# Designing a minibinder against thioredoxin domain-containing protein 17

The binder covers a surface of loops and helices on thioredoxin domain-containing protein 17 from Neoptera, where aromatic and aliphatic side chains lie among charged ones. All structures and binding outcomes here are computed predictions, and experiments might show otherwise.

Target sequence: MQCMCCSAAAKDENGESWCPYCVKAEPVIHDALKKAPDNSHFVHVDVGERAYWKDLNCPFRKDPNTHLIFLPTLLRWKQPQRLDGERCSNKDLVEMMFEDED

Starting binder, 89 residues: SLSVSEAELEELFKKDPEAFRVFQRMKKSPEVMRRMVLAFNEILAAPKNFPDILMKYPLSVPGVDDFELQRVQEFMVHSAERMVAKANQ

The two are predicted to dock like this:
Amino acid sequence: MQCMCCSAAAKDENGESWCPYCVKAEPVIHDALKKAPDNSHFVHVDVGERAYWKDLNCPFRKDPNTHLIFLPTLLRWKQPQRLDGERCSNKDLVEMMFEDED
Amino acid sequence: SLSVSEAELEELFKKDPEAFRVFQRMKKSPEVMRRMVLAFNEILAAPKNFPDILMKYPLSVPGVDDFELQRVQEFMVHSAERMVAKANQ
Repeated sequence: MQCMCCSAAAKDENGESWCPYCVKAEPVIHDALKKAPDNSHFVHVDVGERAYWKDLNCPFRKDPNTHLIFLPTLLRWKQPQRLDGERCSNKDLVEMMFEDED
Repeated sequence: SLSVSEAELEELFKKDPEAFRVFQRMKKSPEVMRRMVLAFNEILAAPKNFPDILMKYPLSVPGVDDFELQRVQEFMVHSAERMVAKANQ
């Protein structure tokens, strides 16, 4: 099971991420990872600065493997399952992303 | 085949007061409003294509930041998904 979370992890001068949805989702994803199967692989990808993300030519928006439109995005690598934006703060949906294929 | 008018789209937005506040500011741009209706109707026809559709129809407006815009776009996608699911029952 390979999952990837694309989010804005960079901190501003006040120690806060510029992505409020990412801040809200982080503890939910972190807690769900504790329950993931031992053979799970998780990668966190920082999309960088706000200006980089706002550019519609941003590589994360254009790459067919990520194809991001919302932050954060939790996806199963090379599979169709993904959670976008506010859904990444839904405990039950996030836990399901780390479960074995049913 | 499902479709909505501008008025019907506005009525849908009233179900989410925070998204509606942003929508009302975006509505002041007739060009953006037209793109919103086009995007929503294309999403209704093919919900899985929403990333490409939202890239095709830029909706940014001065005074609306990127996460306010994301709130509106998430509402559009989720509303379209619900309408398609209901129509398939």

Each round applies its changes to the parent sequence, meaning the best design so far, and is judged against it.

## 1. L54W+D65Q

Binder Leu54, in helix 4, rests against target Phe70, while loop residue Asp65 forms a salt bridge with target Arg50. What L54W+D65Q produces is far weaker predicted binding. No reliable pose emerges, so the new contacts are unknown. The bulky tryptophan, the lost charge pair or both could be responsible.

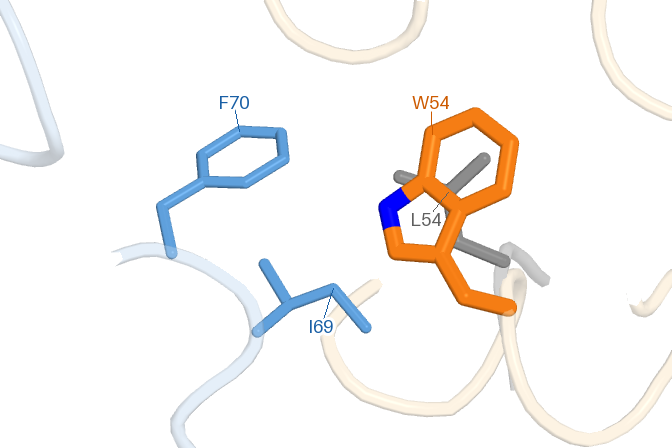
L54W laid onto the parent's pose near target Ile69 and Phe70, with the old side chain gray, the new one orange and target residues blue. Here and below, any dashes link polar atoms that lie close in one sampled model; the text counts only contacts that most of the models share.

## 2. Q73M+E74H

In binder helix 5, Gln73 and Glu74 both touch target Phe70. Glu74 also meets target Gly85 and hydrogen-bonds to the backbone of target Glu86, close to that residue's like charge. With Q73M+E74H in place, the binder is predicted to roughly match the parent sequence, which stays.

Met73 keeps the Phe70 contact. His74 touches target Phe70, Asp84, Glu86 and Arg87 and hydrogen-bonds to Asp84. These gains may be offset by losing the Glu86 backbone bond and binder Leu54's contact with Phe70.

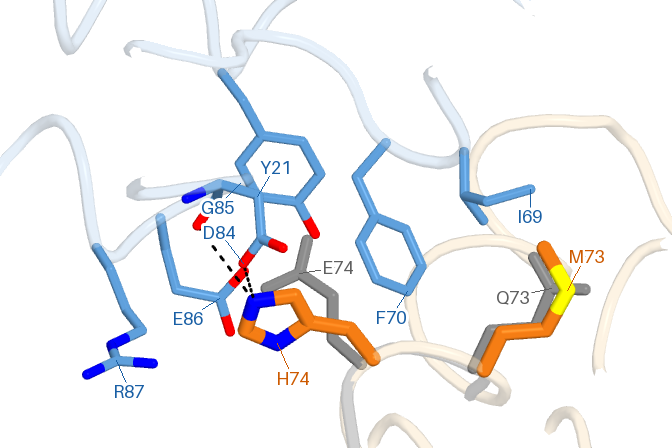
Q73M+E74H with target Phe70, Asp84, Glu86 and Arg87.

## 3. D65T+R71Y

Binder Asp65 pairs with target Arg50, whereas Arg71, in helix 5, only grazes target Tyr21. D65T+R71Y counts as a heavy loser for predicted binding. The variant cannot be placed with confidence. Threonine's inability to form the salt bridge is a plausible cause, though the tyrosine may contribute.

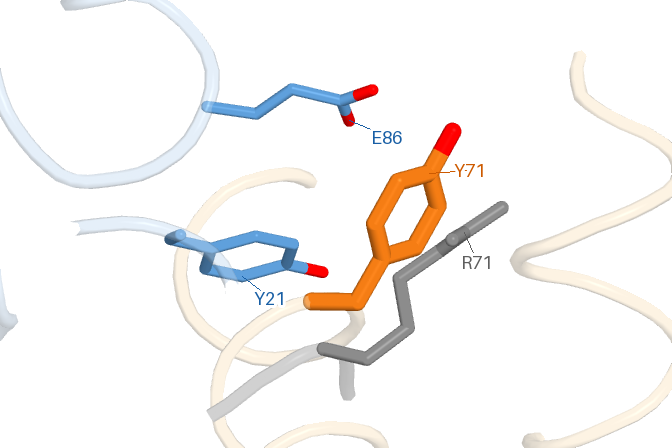
R71Y near target Tyr21 and Glu86.

## 4. D66L+H78R

In binder helix 5, Asp66 forms a salt bridge with target Arg50 and touches Lys54, while His78 contacts and hydrogen-bonds to target Arg87. The D66L+H78R variant is expected to bind far worse, and its position is uncertain. Removing an acid beside one target arginine and adding positive charge beside another probably spoils the electrostatic match.

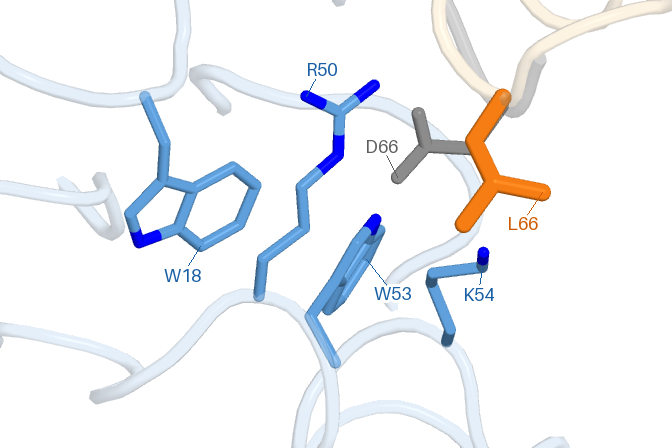
D66L superimposed on the parent's pose, with target Arg50, Trp53 and Lys54.

## 5. R71P+Q73V

Binder Arg71 brushes target Tyr21, and Gln73 lies against target Phe70. Following R71P+Q73V, the modelled complex is far less stable, with no dependable arrangement. The trouble may lie in helix 5 itself, since proline breaks helical hydrogen bonding and valine is a poor helix former.

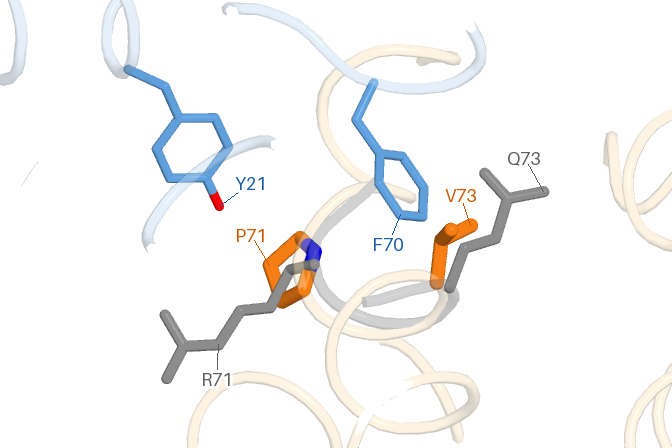
R71P+Q73V laid onto the parent's pose beside target Tyr21 and Phe70.

## 6. D52I+Q70F

Binder Asp52, in helix 4, hydrogen-bonds to target His67. Binder Gln70, in helix 5, touches target Tyr21 and Phe70 and hydrogen-bonds to the backbone of target Leu71. With D52I+Q70F, the predicted hold on the target loosens sharply, leaving no trustworthy pose. Neither new side chain can make those hydrogen bonds, which may explain the loss.

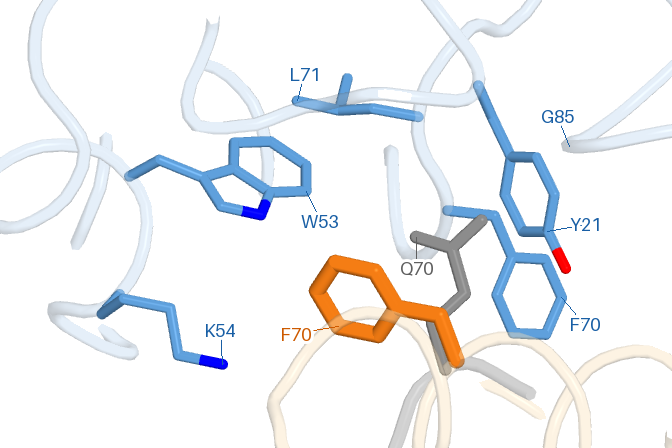
Q70F among target Tyr21, Phe70 and Leu71.

## 7. Q70Y+H78Y

Binder Gln70 bonds to the target's Leu71 backbone, and His78 to target Arg87. Q70Y+H78Y produces much weaker computed binding and no settled interface. Tyrosine can hydrogen-bond, but its long, rigid ring probably misplaces the polar group at one or both sites.

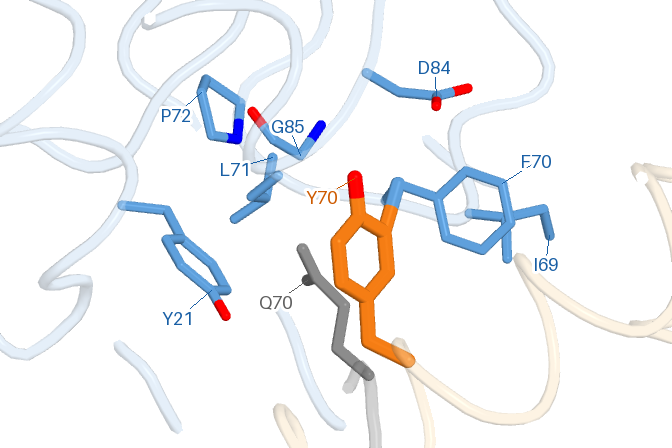
Q70Y with target Tyr21, Phe70, Leu71 and Asp84.

## 8. L38K+Q73M

Binder Leu38, in helix 3, has no consistent target contact, while Gln73 touches target Phe70. With L38K+Q73M in place, predicted binding about matches that of the parent sequence, and neither change is kept. Lys38 also lacks a steady contact, and Met73 rests on Phe70. Together with round 2, this suggests that position 73 tolerates another flexible, unbranched side chain.

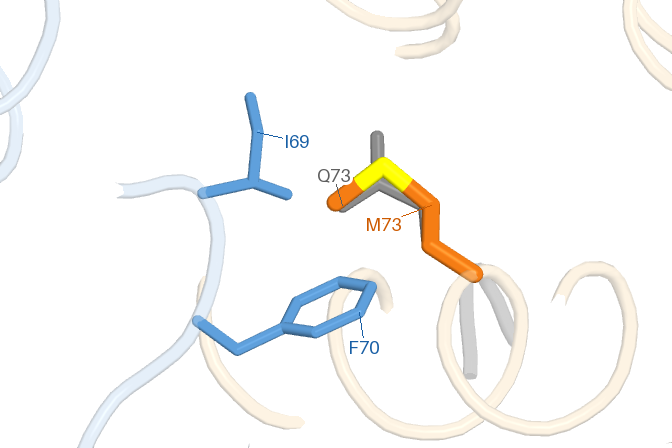
Q73M beside target Ile69 and Phe70.

## 9. D66E+E74Q

Binder Asp66 engages target Arg50 and Lys54. Binder Glu74 touches target Phe70 and Gly85 and bonds to the backbone of the similarly charged Glu86. D66E+E74Q is a predicted winner for binding and becomes the parent sequence.

Glu66 keeps the salt bridge and the Lys54 contact and now also lies along Arg50, which binder Phe67 ceases to touch in this model. Gln74 keeps the backbone bond and contacts target Tyr21, Phe70 and Glu86. The amide probably relieves repulsion while preserving a bond that histidine loses in round 2, and the longer acid may fit Arg50 better. Their contributions cannot be separated here.

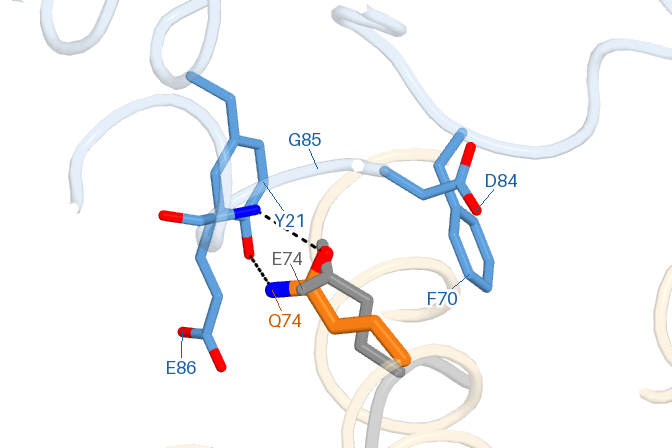
E74Q with target Tyr21, Phe70 and Glu86.

## 10. F50L+Q73F

Binder Phe50, in helix 4, and Gln73 both lean on target Phe70. The F50L+Q73F variant is predicted to bind far worse. Without a credible pose, one can only infer that shrinking one neighbor of Phe70 while enlarging another disturbs the fit around its ring.

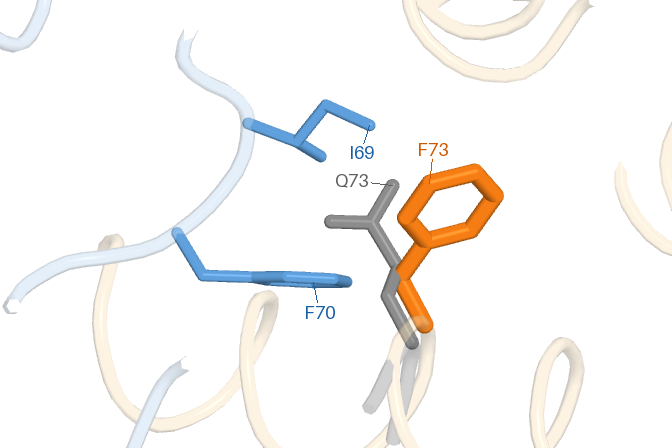
Q73F near target Ile69 and Phe70.

## 11. L54Y+D65W

Binder Leu54 contacts target Phe70, and Asp65 pairs with target Arg50. Following L54Y+D65W, the computed complex is much less stable and its geometry is unresolved. As in round 1, a larger ring at position 54 accompanies a lost salt bridge, so either could be the cause.

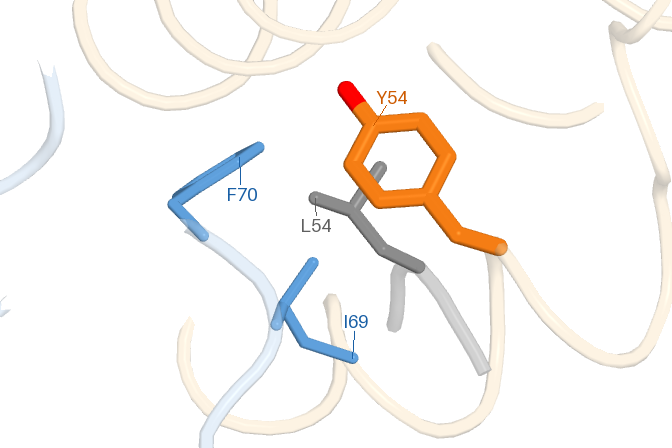
L54Y beside target Ile69 and Phe70.

## 12. M55L+P58D

Binder Met55, in helix 4, touches target Ile69, while Pro58, in the following loop, makes no lasting contact. With M55L+P58D, the modelled hold on the target tightens, and both changes are carried forward.

Leu55 reaches target Leu56 and Arg61 as well as Ile69, and Asp58 also meets Leu56. Elsewhere, binder His78 gains packing and a hydrogen bond with target Glu86. The broader footprint probably helps, though neither change can be credited alone.

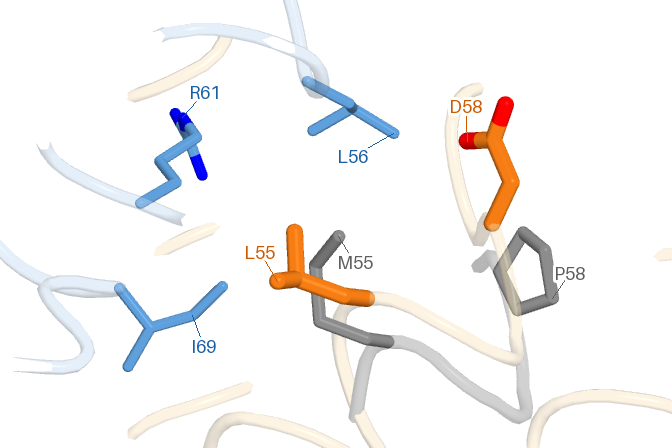
M55L+P58D with target Leu56, Arg61 and Ile69.

## 13. D58L+Q70P

Binder Asp58 touches target Leu56, and Gln70 bonds to the target's Leu71 backbone. What D58L+Q70P yields is far weaker predicted binding, with no clear placement. Proline cannot supply that bond and probably distorts helix 5, while the leucine's effect is unknown.

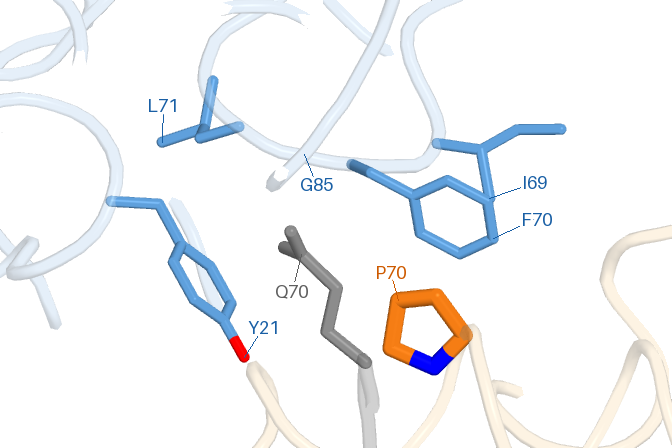
Q70P among target Tyr21, Phe70 and Leu71.

## 14. D65Y+F67I

Binder Asp65 pairs with target Arg50, and Phe67, in helix 5, covers target Trp18, Cys19, Pro20 and Tyr21. With D65Y+F67I in place, the binder is expected to underperform the parent sequence by a wide margin. Its contacts cannot be assigned, but tyrosine lacks the charge, and isoleucine may cover the ring-rich patch poorly.

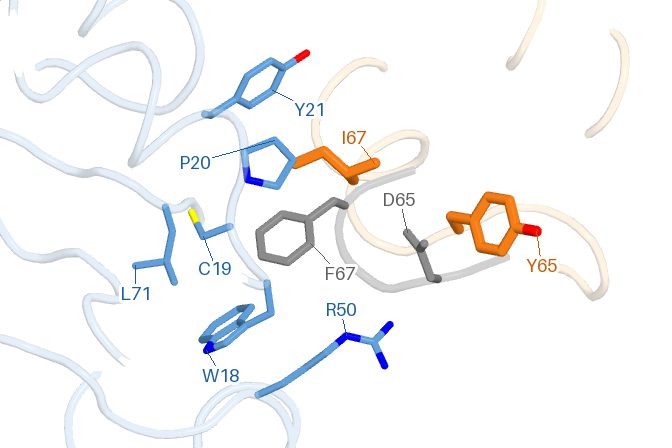
D65Y+F67I with target Trp18, Cys19, Pro20, Tyr21 and Arg50.

## 15. P51T+Q70F

Binder Pro51, in helix 4, sits against target His67, while Gln70 engages target Tyr21, Phe70 and Leu71. P51T+Q70F is a major loser for modelled binding and gives no convincing pose. Gln70 replacements fare badly with different partner changes, suggesting that its slim shape and backbone bond matter.

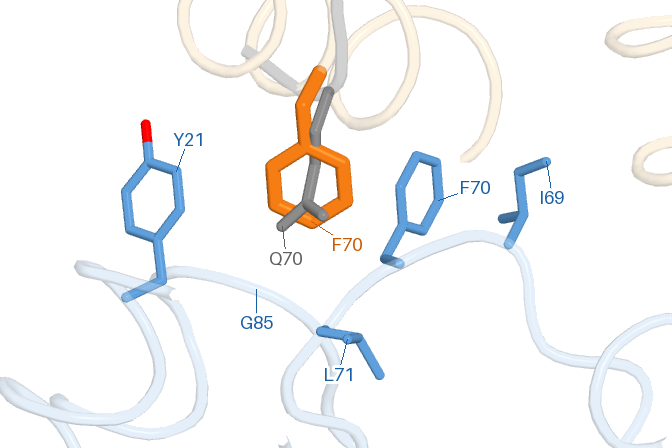
Q70F near target Tyr21, Ile69, Phe70 and Leu71.

## 16. D58P+E66D

Binder Asp58 touches target Leu56, and Glu66 engages target Arg50 and Lys54. Both changes restore starting residues. The D58P+E66D variant is predicted to bind worse, so the parent sequence stays.

Pro58 loses the Leu56 contact. Asp66 retains the salt bridge and touches Lys54 but no longer lies along Arg50, which binder Phe67 now contacts. At least one of Asp58 and Glu66 therefore seems useful, perhaps through added packing.

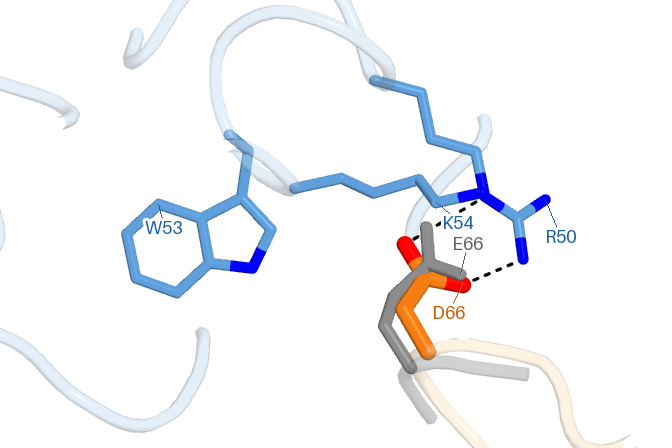
E66D with target Arg50, Trp53 and Lys54.

## 17. F50Y+R71A

Binder Phe50 rests on target Ile69 and Phe70, while Arg71 only skims target Tyr21 and Glu86. Following F50Y+R71A, the predicted complex is more stable, and this variant becomes the parent sequence.

Tyr50 keeps both contacts and adds a hydrogen bond to target Asp84, while Ala71 scarcely reaches Tyr21. Binder Pro51 gains contact with Ile69, and Leu55 trades Ile69 for target Lys62. The new hydroxyl is a likely contributor, though helix-favoring alanine may also help.

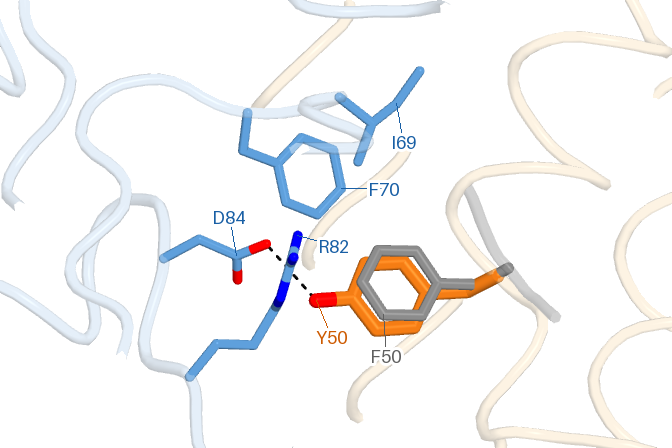
F50Y with target Ile69, Phe70, Arg82 and Asp84.

## 18. F67Q+Q74K

Binder Phe67 covers target Trp18 through Tyr21 and touches Arg50. Binder Gln74 contacts target Tyr21, Phe70, Gly85 and Glu86, bonding to the Glu86 backbone. With F67Q+Q74K, the computed hold loosens greatly, and the changes are dropped. No reliable complex is available, but losing the aromatic packing, the amide's fit or both probably outweighs any attraction between lysine and Glu86.

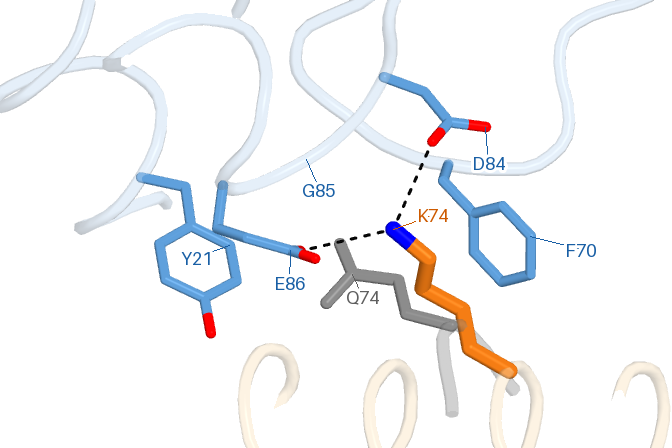
Q74K near target Tyr21, Phe70, Asp84 and Glu86.

## The resulting design

The best design comes from round 17. It carries F50Y+M55L+P58D+D66E+R71A+E74Q and is predicted to bind far better than the start, with a confidently modelled interface.

Final sequence: SLSVSEAELEELFKKDPEAFRVFQRMKKSPEVMRRMVLAFNEILAAPKNYPDILLKYDLSVPGVDEFELQAVQQFMVHSAERMVAKANQ

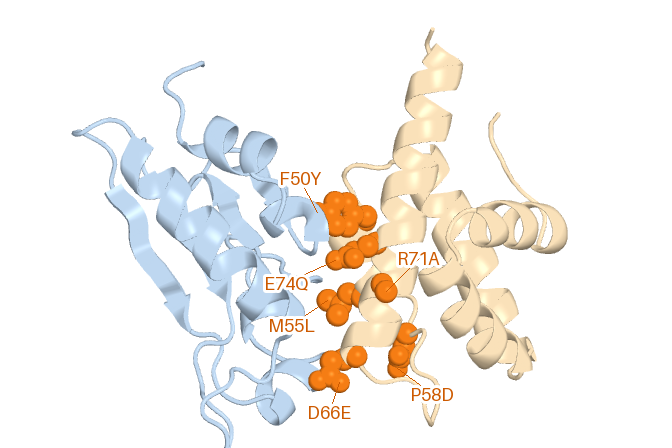
The whole final complex, with the target pale blue, the binder pale orange and side chains that differ from the start as orange spheres.

## What this target wants from a binder

The predictions favor nonpolar packing framed by well-placed polar groups. Because the changes come in pairs, preferences at single positions remain inferences.

From helix 4, the favored binder covers target Ile69 and Phe70 with leucine at 54 and an aromatic ring at 50, preferably a tyrosine that also reaches target Asp84. Leucine at 55 and aspartate at 58 extend the interface to target Leu56. Acids at binder positions 65 and 66 pair with target Arg50, and phenylalanine at 67 covers target Trp18 through Tyr21. Glutamines at 70 and 74 bond to the target backbone at Leu71 and Glu86, while binder His78 and Glu81 engage target Arg87.

The predictions argue against removing the acids facing target Arg50, replacing binder Phe67 or Gln70, putting large rings at 54 or 73, adding positive charge at 74 or 78, and introducing proline into helix 5. At established contacts, they favor modest changes that keep an existing interaction and add to it.